# Fitting a nanobody to a DUF2147 domain-containing protein

A surface that mixes hydrophobic side chains, charges and exposed backbone poses an awkward chemical problem. Covering its greasy parts is favorable, but each polar group stripped of water needs a new partner. This site on a DUF2147 domain-containing protein from Hyphomicrobiales is such a surface, with methionine, valine, leucine and lysine on strands bordered by glycine-containing loops.

Target sequence: MKKRIAVAFTLALAPAAACAETWMVVEGVDGKVKGSWTVNVAGPAINGAAAMKTERGMAVTYKVAGNAQGDNYVIQRIQPSDGVACTYVGKAAGPKAIKGTANCGRDNVRWTALRTN

Starting nanobody: QVQLVESGGGLVQAGGSLRLSCAASGSIFRILAMGWYRQAPGKQRELVAAIVDGDITIYADSVKGRFTLSRDNAKNTVYLQMNSLKPEDTAVYYCNVNDEEDYWGQGTQVTVSS

Structure prediction before any mutation:
């Protein structure tokens, strides 16, 4: 069993919880899916978790993973609770917003994130 | 350059109401988001409510159902109706416009006494 080899010592070097930030996220025409992403940004890397709801109140959860280069963002859903895979492509729109599209298979929909800080 | 004029803060008892307004003027090219942030002493500034992409309103969970953000498009003005105020709503409220740059008002104090 190799599960305990690196678990405690290596993870003590990751103080990332102090750098977590919340984005309020809207997707789709008229913002049919809304919620928040809690993300850690480490250099270009973006990782986190999303808690979203549809307009009917159904919960949709997923992890997010992606990157930013300059003003450009590419982020993907990981393990979405509804089975819908999406890729988010966006561009910074001022210091607090990211605007772009979510490609969820056949649908390309508007995507906007607004930083809460 | 964009100029923000805020009004409507003050002292109110718990359960009361206040209405904040913020008018944006100047060289407004494209408003991506307009709304309100707040900062209590010793705390990080946090989003309260914003209109995004001109038509989508978002609220912090702590204010949903109590606060209503509305907009007068002809005047580039947003209004924050704050009902059922609680002592934890006490903060300086800042109007924010996210155009291609980030513009902030001077802040207006809201104090909710118990």
């Amino acid at each position: 069993m190799k599960k305990r080899i690196a678990v405690a010592f290596t993870l003590a070097l990751a103080p990332a919880a102090a750098c977590a930030e919340t984005w309020m996220v809207v997707e789709g025409v008229d913002g049919k899916v809304k919620g928040s992403w809690t993300v850690n940004v480490a250099g270009p890397a973006i990782n986190g978790a999303a808690a979203m709801k549809t307009e009917r109140g159904m919960a949709v959860t997923y992890k997010v993973a992606g990157n930013a280069q300059g003003d450009n963002y590419v982020i993907q859903r990981i393990q979405p609770s509804d089975g819908v895979a999406c890729t988010y492509v966006g561009k910074a729109a001022g210091p607090k917003a990211i605007k772009g599209t979510a490609n969820c298979g056949r649908d390309n929909v508007r995507w906007t994130a607004l930083r809460t800080n | 350059q964009v100029q923000l004029v805020e009004s409507g803060g003050g002292l109110v008892q718990a359960g009361g109401s206040l209405r904040l307004s913020c008018a944006a003027s100047g060289s407004i090219f494209r408003i991506l988001a307009m709304g309100w942030y707040r900062q209590a002493p010793g705390k990080q500034r946090e989003l309260v409510a914003a209109i995004v992409d001109g038509d989508i309103t978002i609220y912090a969970d702590s204010v949903k159902g109590r606060f209503t953000l509305s907009r007068d498009n002809a005047k580039n003005t947003v209004y924050l109706q704050m009902n059922s105020l609680k002592p934890e709503d006490t903060a300086v409220y800042y109007c924010n416009v996210n155009d291609e740059e980030d513009y902030w008002g001077q802040g207006t104090q809201v104090t909710v006494s118990s």

All structures and binding outcomes here were computed rather than measured, and they may be mistaken.

Numbering runs sequentially along each chain, with no antibody scheme, and residues belong to the nanobody unless marked as the target's. Each trial mutated the working design, the best sequence up to that point.

## Trial 1: L32N and E101K

Leu32, in the first binding loop (CDR1), rested against target Ala93, while Glu101 in CDR3 grazed target Pro95. With L32N and E101K, predicted binding was greatly improved, and both entered the working design.

Asn32 kept the Ala93 contact, hydrogen-bonded to that residue's backbone and reached target Lys99, whereas Lys101 stayed peripheral. Elsewhere, Asn98 gained packing and a backbone hydrogen bond with target Lys96, and Asp53 lost its salt bridge to target Arg110. Satisfying exposed backbone plausibly helped, although neither mutation was tried alone.

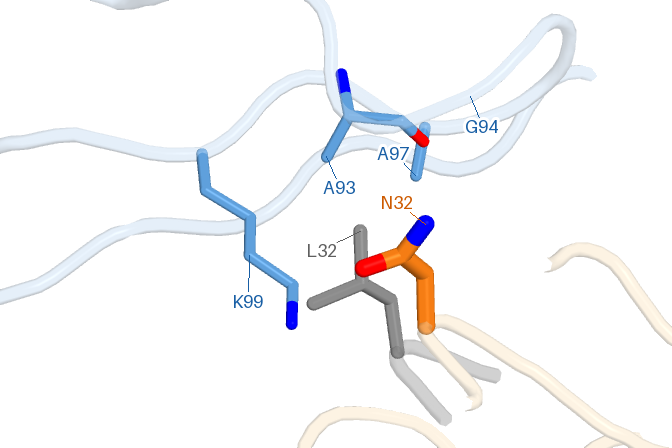
L32N is shown with target Ala93, Gly94, Ala97 and Lys99, with the old side chain gray, the new one orange and target residues blue. In every panel, a dashed line is a polar contact in that particular model; the text counts only contacts that most of the models share.

## Trial 2: A33P and N96E

Ala33 in CDR1 lay against target Leu114, and Asn96 in CDR3 just reached target Lys96. The pair A33P and N96E was predicted to be severely damaging and was dropped.

No reliable binding arrangement emerged, so there were no contacts to interpret. Proline may have distorted the backbone, or glutamate may have fitted poorly.

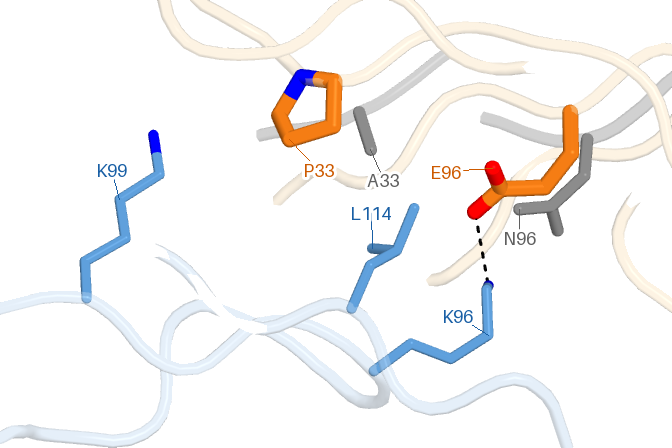
A33P and N96E appear with target Lys96, Lys99 and Leu114.

## Trial 3: I28T

I28T replaced a CDR1 isoleucine that had no consistent contact with the target. Predicted binding was essentially unchanged, and the working design stayed as it was.

Thr28 found no steady partner either, which probably explains the indifference.

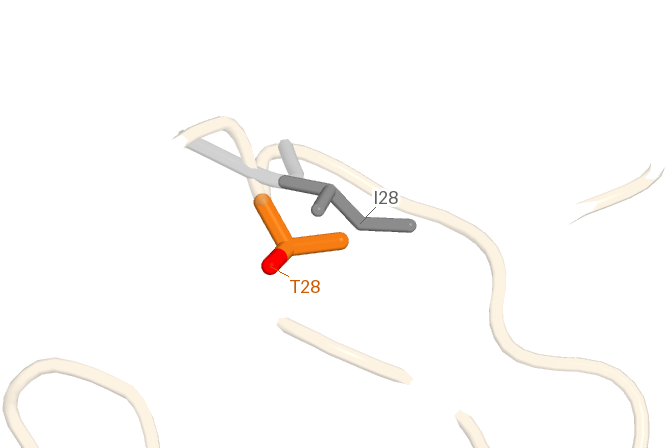
I28T is shown with no target residue near enough to draw.

## Trial 4: I56P and K101N

Ile56 in CDR2 nestled against target Val26, Asp30 and Gly31, while Lys101 skimmed target Pro95. Computed binding went down sharply with I56P and K101N, so neither was kept.

The variant could not be placed with confidence. Proline at 56 could have removed packing and bent the loop, but an effect of Asn101 cannot be excluded.

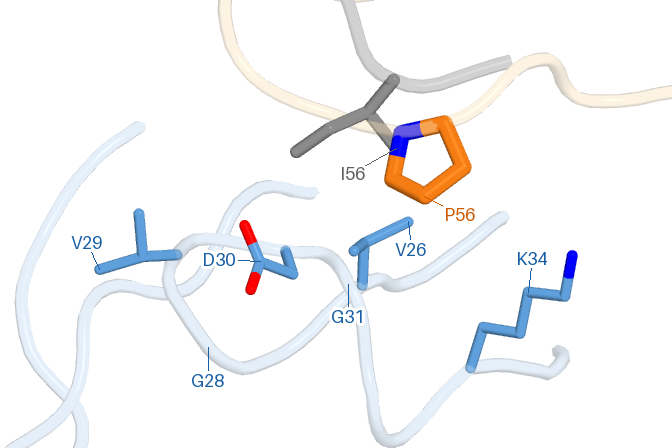
I56P is shown near target Val26, Asp30, Gly31 and Lys34.

## Trial 5: D53Y and I56W

Asp53 in CDR2 formed a salt bridge with target Lys99 and a hydrogen bond with target Thr112, and Ile56 covered the patch around target Val26. Predicted affinity was far lower with D53Y and I56W, and both were discarded.

The modelled position was uncertain. Tyrosine cannot replace the negative charge, and two bulky rings may have crowded this edge of the interface.

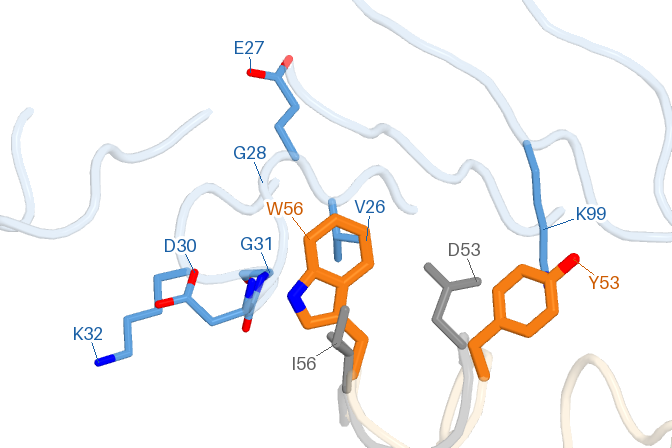
I56W and D53Y are laid onto the earlier design's pose, near target Val26, Asp30, Gly31 and Lys99.

## Trial 6: D55N and D99K

Asp55 in CDR2 had no steady partner, and Asp99 in CDR3 only brushed target Ala93, Gly94 and Pro95. The modelled interface improved with D55N and D99K, and both were carried forward.

Asn55 now grazed target Val29, while Lys99 made the same faint contacts as its predecessor. These contacts do not explain the gain, though the more positive overall charge might have contributed.

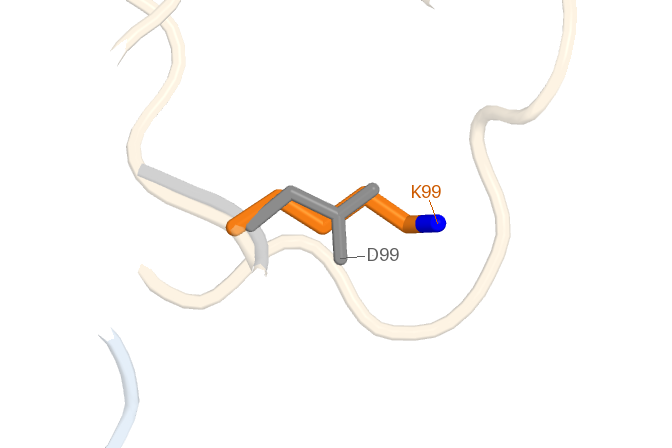
D99K is shown without target residues, none being close enough to draw.

## Trial 7: N98E

Asn98 in CDR3 hydrogen-bonded to the backbone of target Ala93 and Lys96 and leaned on the latter. N98E was predicted to be advantageous and joined the working design.

Glu98 lay along target Gly94 through Ala97, hydrogen-bonded to the backbone of target Lys96 and Ala97, and formed a salt bridge with that lysine. Asn96 also gained a hydrogen bond to the lysine, while framework Tyr37 and Leu47 lost theirs to the backbone of target Arg115 and Thr116. A carboxylate probably suited this loop because it can both accept backbone hydrogen bonds and pair with a positive charge.

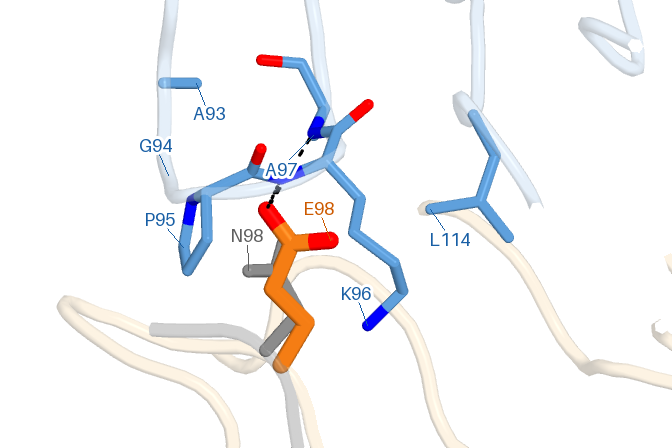
N98E is shown beside target Ala93 through Ala97 and Leu114.

## Trial 8: V52I, I58R and E98I

In CDR2, Val52 touched target Thr112 and Ile58 touched target Met24, while Glu98 held the loop around target Lys96. Together, V52I, I58R and E98I greatly reduced predicted binding and were rejected.

No dependable complex was obtained. Losing the carboxylate, placing a charge against methionine and adding bulk at 52 were all possible causes.

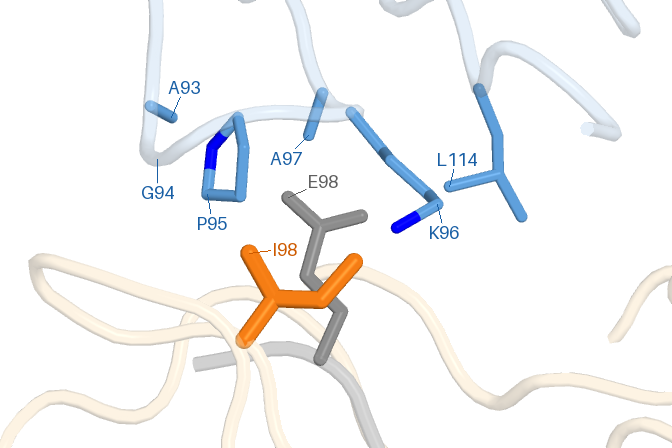
E98I appears with target Ala93 through Ala97 and Leu114.

## Trial 9: T57P and E100D

Thr57 in CDR2 hydrogen-bonded through its backbone to target Lys34, and Glu100 in CDR3 lightly touched target Pro95. T57P and E100D were predicted to be tolerated but offered no clear gain and were not adopted.

Pro57 preserved the bond, presumably because it used the backbone carbonyl, which proline retains. Asp100 remained at the fringe, near target Gly94 and Pro95.

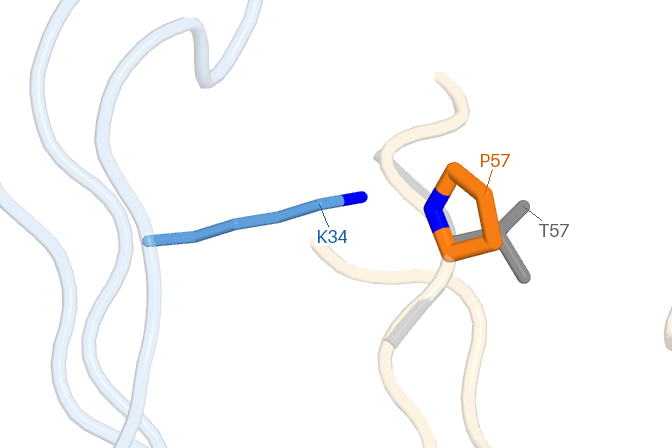
T57P is shown with target Lys34.

## Trial 10: K101W

K101W put a large aromatic ring where lysine had scarcely reached target Pro95. Predicted affinity was lower, so Lys101 stayed.

Trp101 made the same marginal contact, leaving the decline unexplained. A hydrophobic ring generally offers little unless it has a surface to bury itself against.

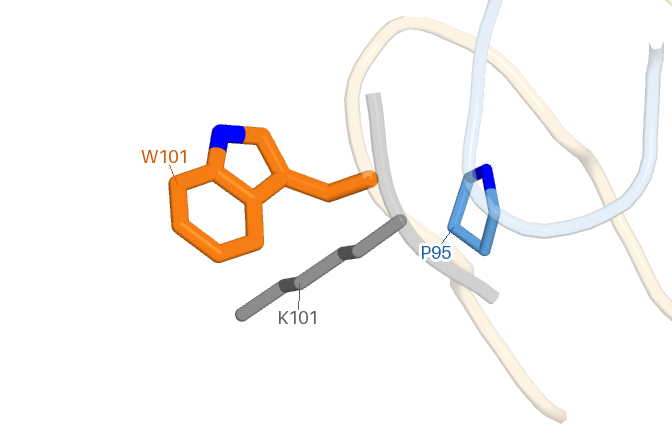
K101W is shown with target Pro95.

## Trial 11: N32I, D53E and I56K

Asn32 by now hydrogen-bonded to target Lys99 as well as the target Ala93 backbone. Asp53 engaged target Lys99 and Thr112, and Ile56 covered target Val26, Asp30 and Gly31. The modelled interface deteriorated badly with N32I, D53E and I56K, and none was kept.

Ile32 retained some packing but neither hydrogen bond. Glu53 still bonded to target Thr112 but lost the salt bridge, and Lys56 touched the same residues as isoleucine had. Target Lys99 thus lost both partners, a plausible cause that this trial could not separate from the new charge at 56.

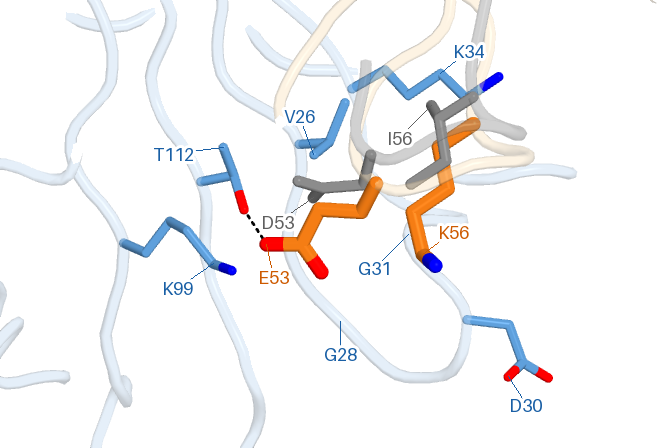
I56K and D53E appear near target Val26, Asp30, Gly31, Lys99 and Thr112.

## Trial 12: D102A

Asp102 in CDR3 lay against target Pro95 and Lys96 and formed a salt bridge with the lysine. Computed binding went down with D102A, which was set aside.

Ala102 reached only the proline, and Asn96 lost its hydrogen bond to target Lys96. Tyr37 and Leu47 regained their bonds to the target backbone, apparently too little to offset the looser hold on the lysine.

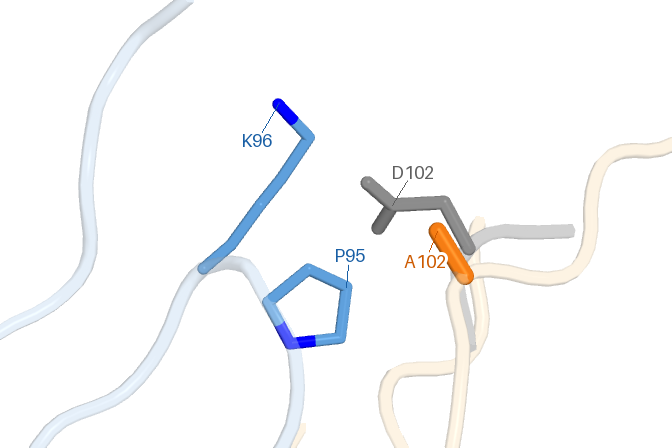
D102A is shown with target Pro95 and Lys96.

## Trial 13: A33R

A33R replaced the methyl group resting on target Leu114 with a long, charged side chain. Predicted binding was greatly reduced, and Ala33 was retained.

Arg33 touched target Lys96 and Leu114, and the framework gained contacts, but neighboring Asn32 lost both its hydrogen bonds. The extra bulk probably pushed CDR1 out of position, showing how new contacts can come at the expense of more useful ones.

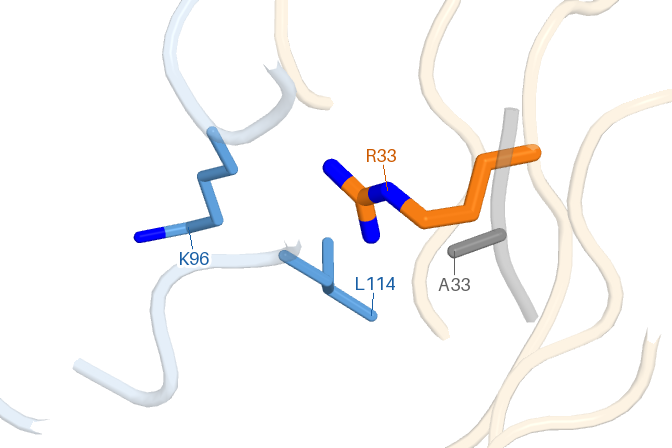
A33R is shown with target Lys96 and Leu114.

## Trial 14: N32K and Y59F

Asn32 linked target Ala93 and Lys99, while Tyr59 in CDR2 made glancing contact with target Met24. With N32K and Y59F, predicted affinity was much lower, and the pair was dropped.

The variant had no convincing placement. Lys32 may have been repelled by target Lys99, though the cost of removing the tyrosine hydroxyl was not tested separately.

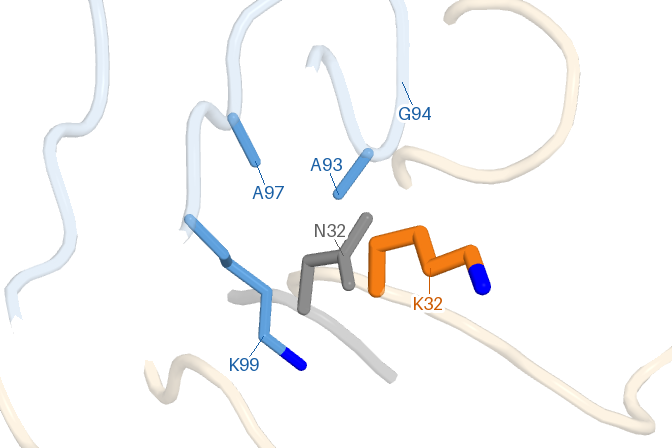
N32K appears with target Ala93, Gly94, Ala97 and Lys99.

## Trial 15: T57E and D102M

Thr57 offered its backbone to target Lys34, and Asp102 touched target Pro95 while pairing with target Lys96. T57E and D102M left predicted binding about the same and were not carried forward.

Glu57 kept the backbone bond, and Met102 lay against both the proline and the lysine. Target Lys96 lost its salt bridges to positions 98 and 102 and its hydrogen bond to Asn96. Unlike alanine, methionine may have compensated by reaching the lysine, although Glu57 could also have helped.

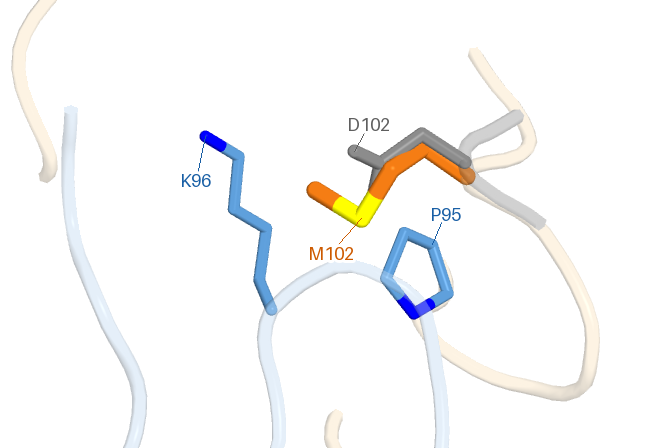
D102M is shown with target Pro95 and Lys96.

## Trial 16: N32A and N96S

Asn32 hydrogen-bonded to target Ala93 and Lys99, and Asn96 to target Lys96. Shortening both through N32A and N96S was predicted to be highly damaging, so the asparagines stayed.

Ala32 merely rested on target Ala93, and Ser96 hardly reached target Lys96. The lost hydrogen bonds were the likely cause, with each position's share unknown.

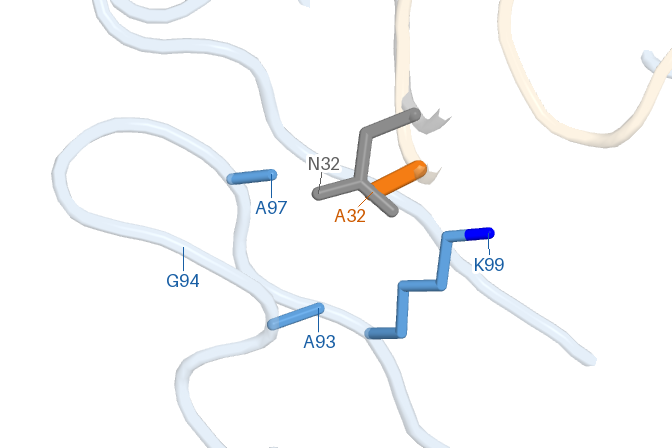
N32A appears with target Ala93, Gly94, Ala97 and Lys99.

## Trial 17: I28T, T57P and E98D

Ile28 had no steady contact, Thr57 bonded through its backbone to target Lys34, and Glu98 lay along target Gly94 through Ala97. Computed binding went up with I28T, T57P and E98D, and all three were kept.

Asp98 preserved the backbone hydrogen bonds and the salt bridge, while its packing narrowed to target Gly94 and Lys96. Contacts at 28 and 57 did not change. Since I28T and T57P had appeared neutral earlier, a better fit of the shorter carboxylate is plausible, but no variant isolated it.

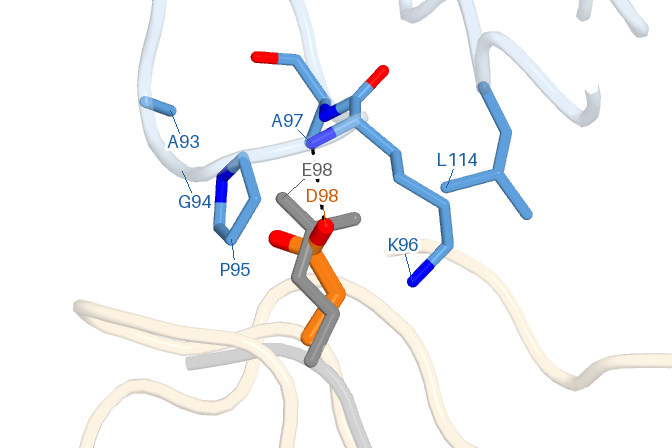
E98D is shown beside target Ala93 through Ala97 and Leu114.

## The resulting design

Trial 17 gave the best design overall, carrying I28T, L32N, D55N, T57P, N98D, D99K and E101K relative to the start. Its predicted binding was greatly improved over the starting nanobody, and its interface was modelled with confidence.

Final sequence: QVQLVESGGGLVQAGGSLRLSCAASGSTFRINAMGWYRQAPGKQRELVAAIVDGNIPIYADSVKGRFTLSRDNAKNTVYLQMNSLKPEDTAVYYCNVDKEKDYWGQGTQVTVSS

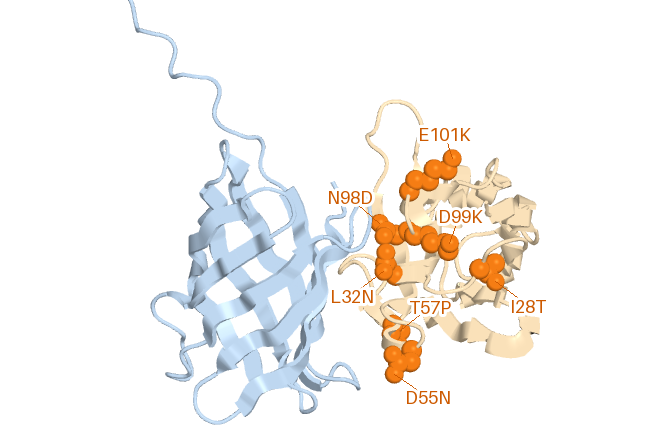
The whole final complex shows the target in pale blue and the nanobody in pale orange, with side chains that differ from the start as orange spheres.

## What this target wants from a binder

The predictions favor well-fitted polar partners for the target's backbone from Ala93 to Ala97 and for its Lys96 and Lys99. That means asparagine at nanobody position 32, aspartate at 53 and a carboxylate at 98, supported by Asn96. Position 102 appears to need enough reach to engage target Lys96, through charge or perhaps packing.

Around these, the favored design has modest hydrophobic side chains: Ala33 on target Leu114, Val52 on target Thr112, Ile56 on target Val26 and Ile58 on target Met24. Framework Tyr37 and Leu47 add packing but were never varied. Positions 28, 57 and 100 appear permissive.

The predictions argue against arginine at 33, tryptophan at 101 and alanine at 102. Every variant that replaced Asn32, Asp53, Ile56 or Asn96 also had far lower predicted affinity, though always with other mutations present, so these residues are best preserved until single changes show otherwise.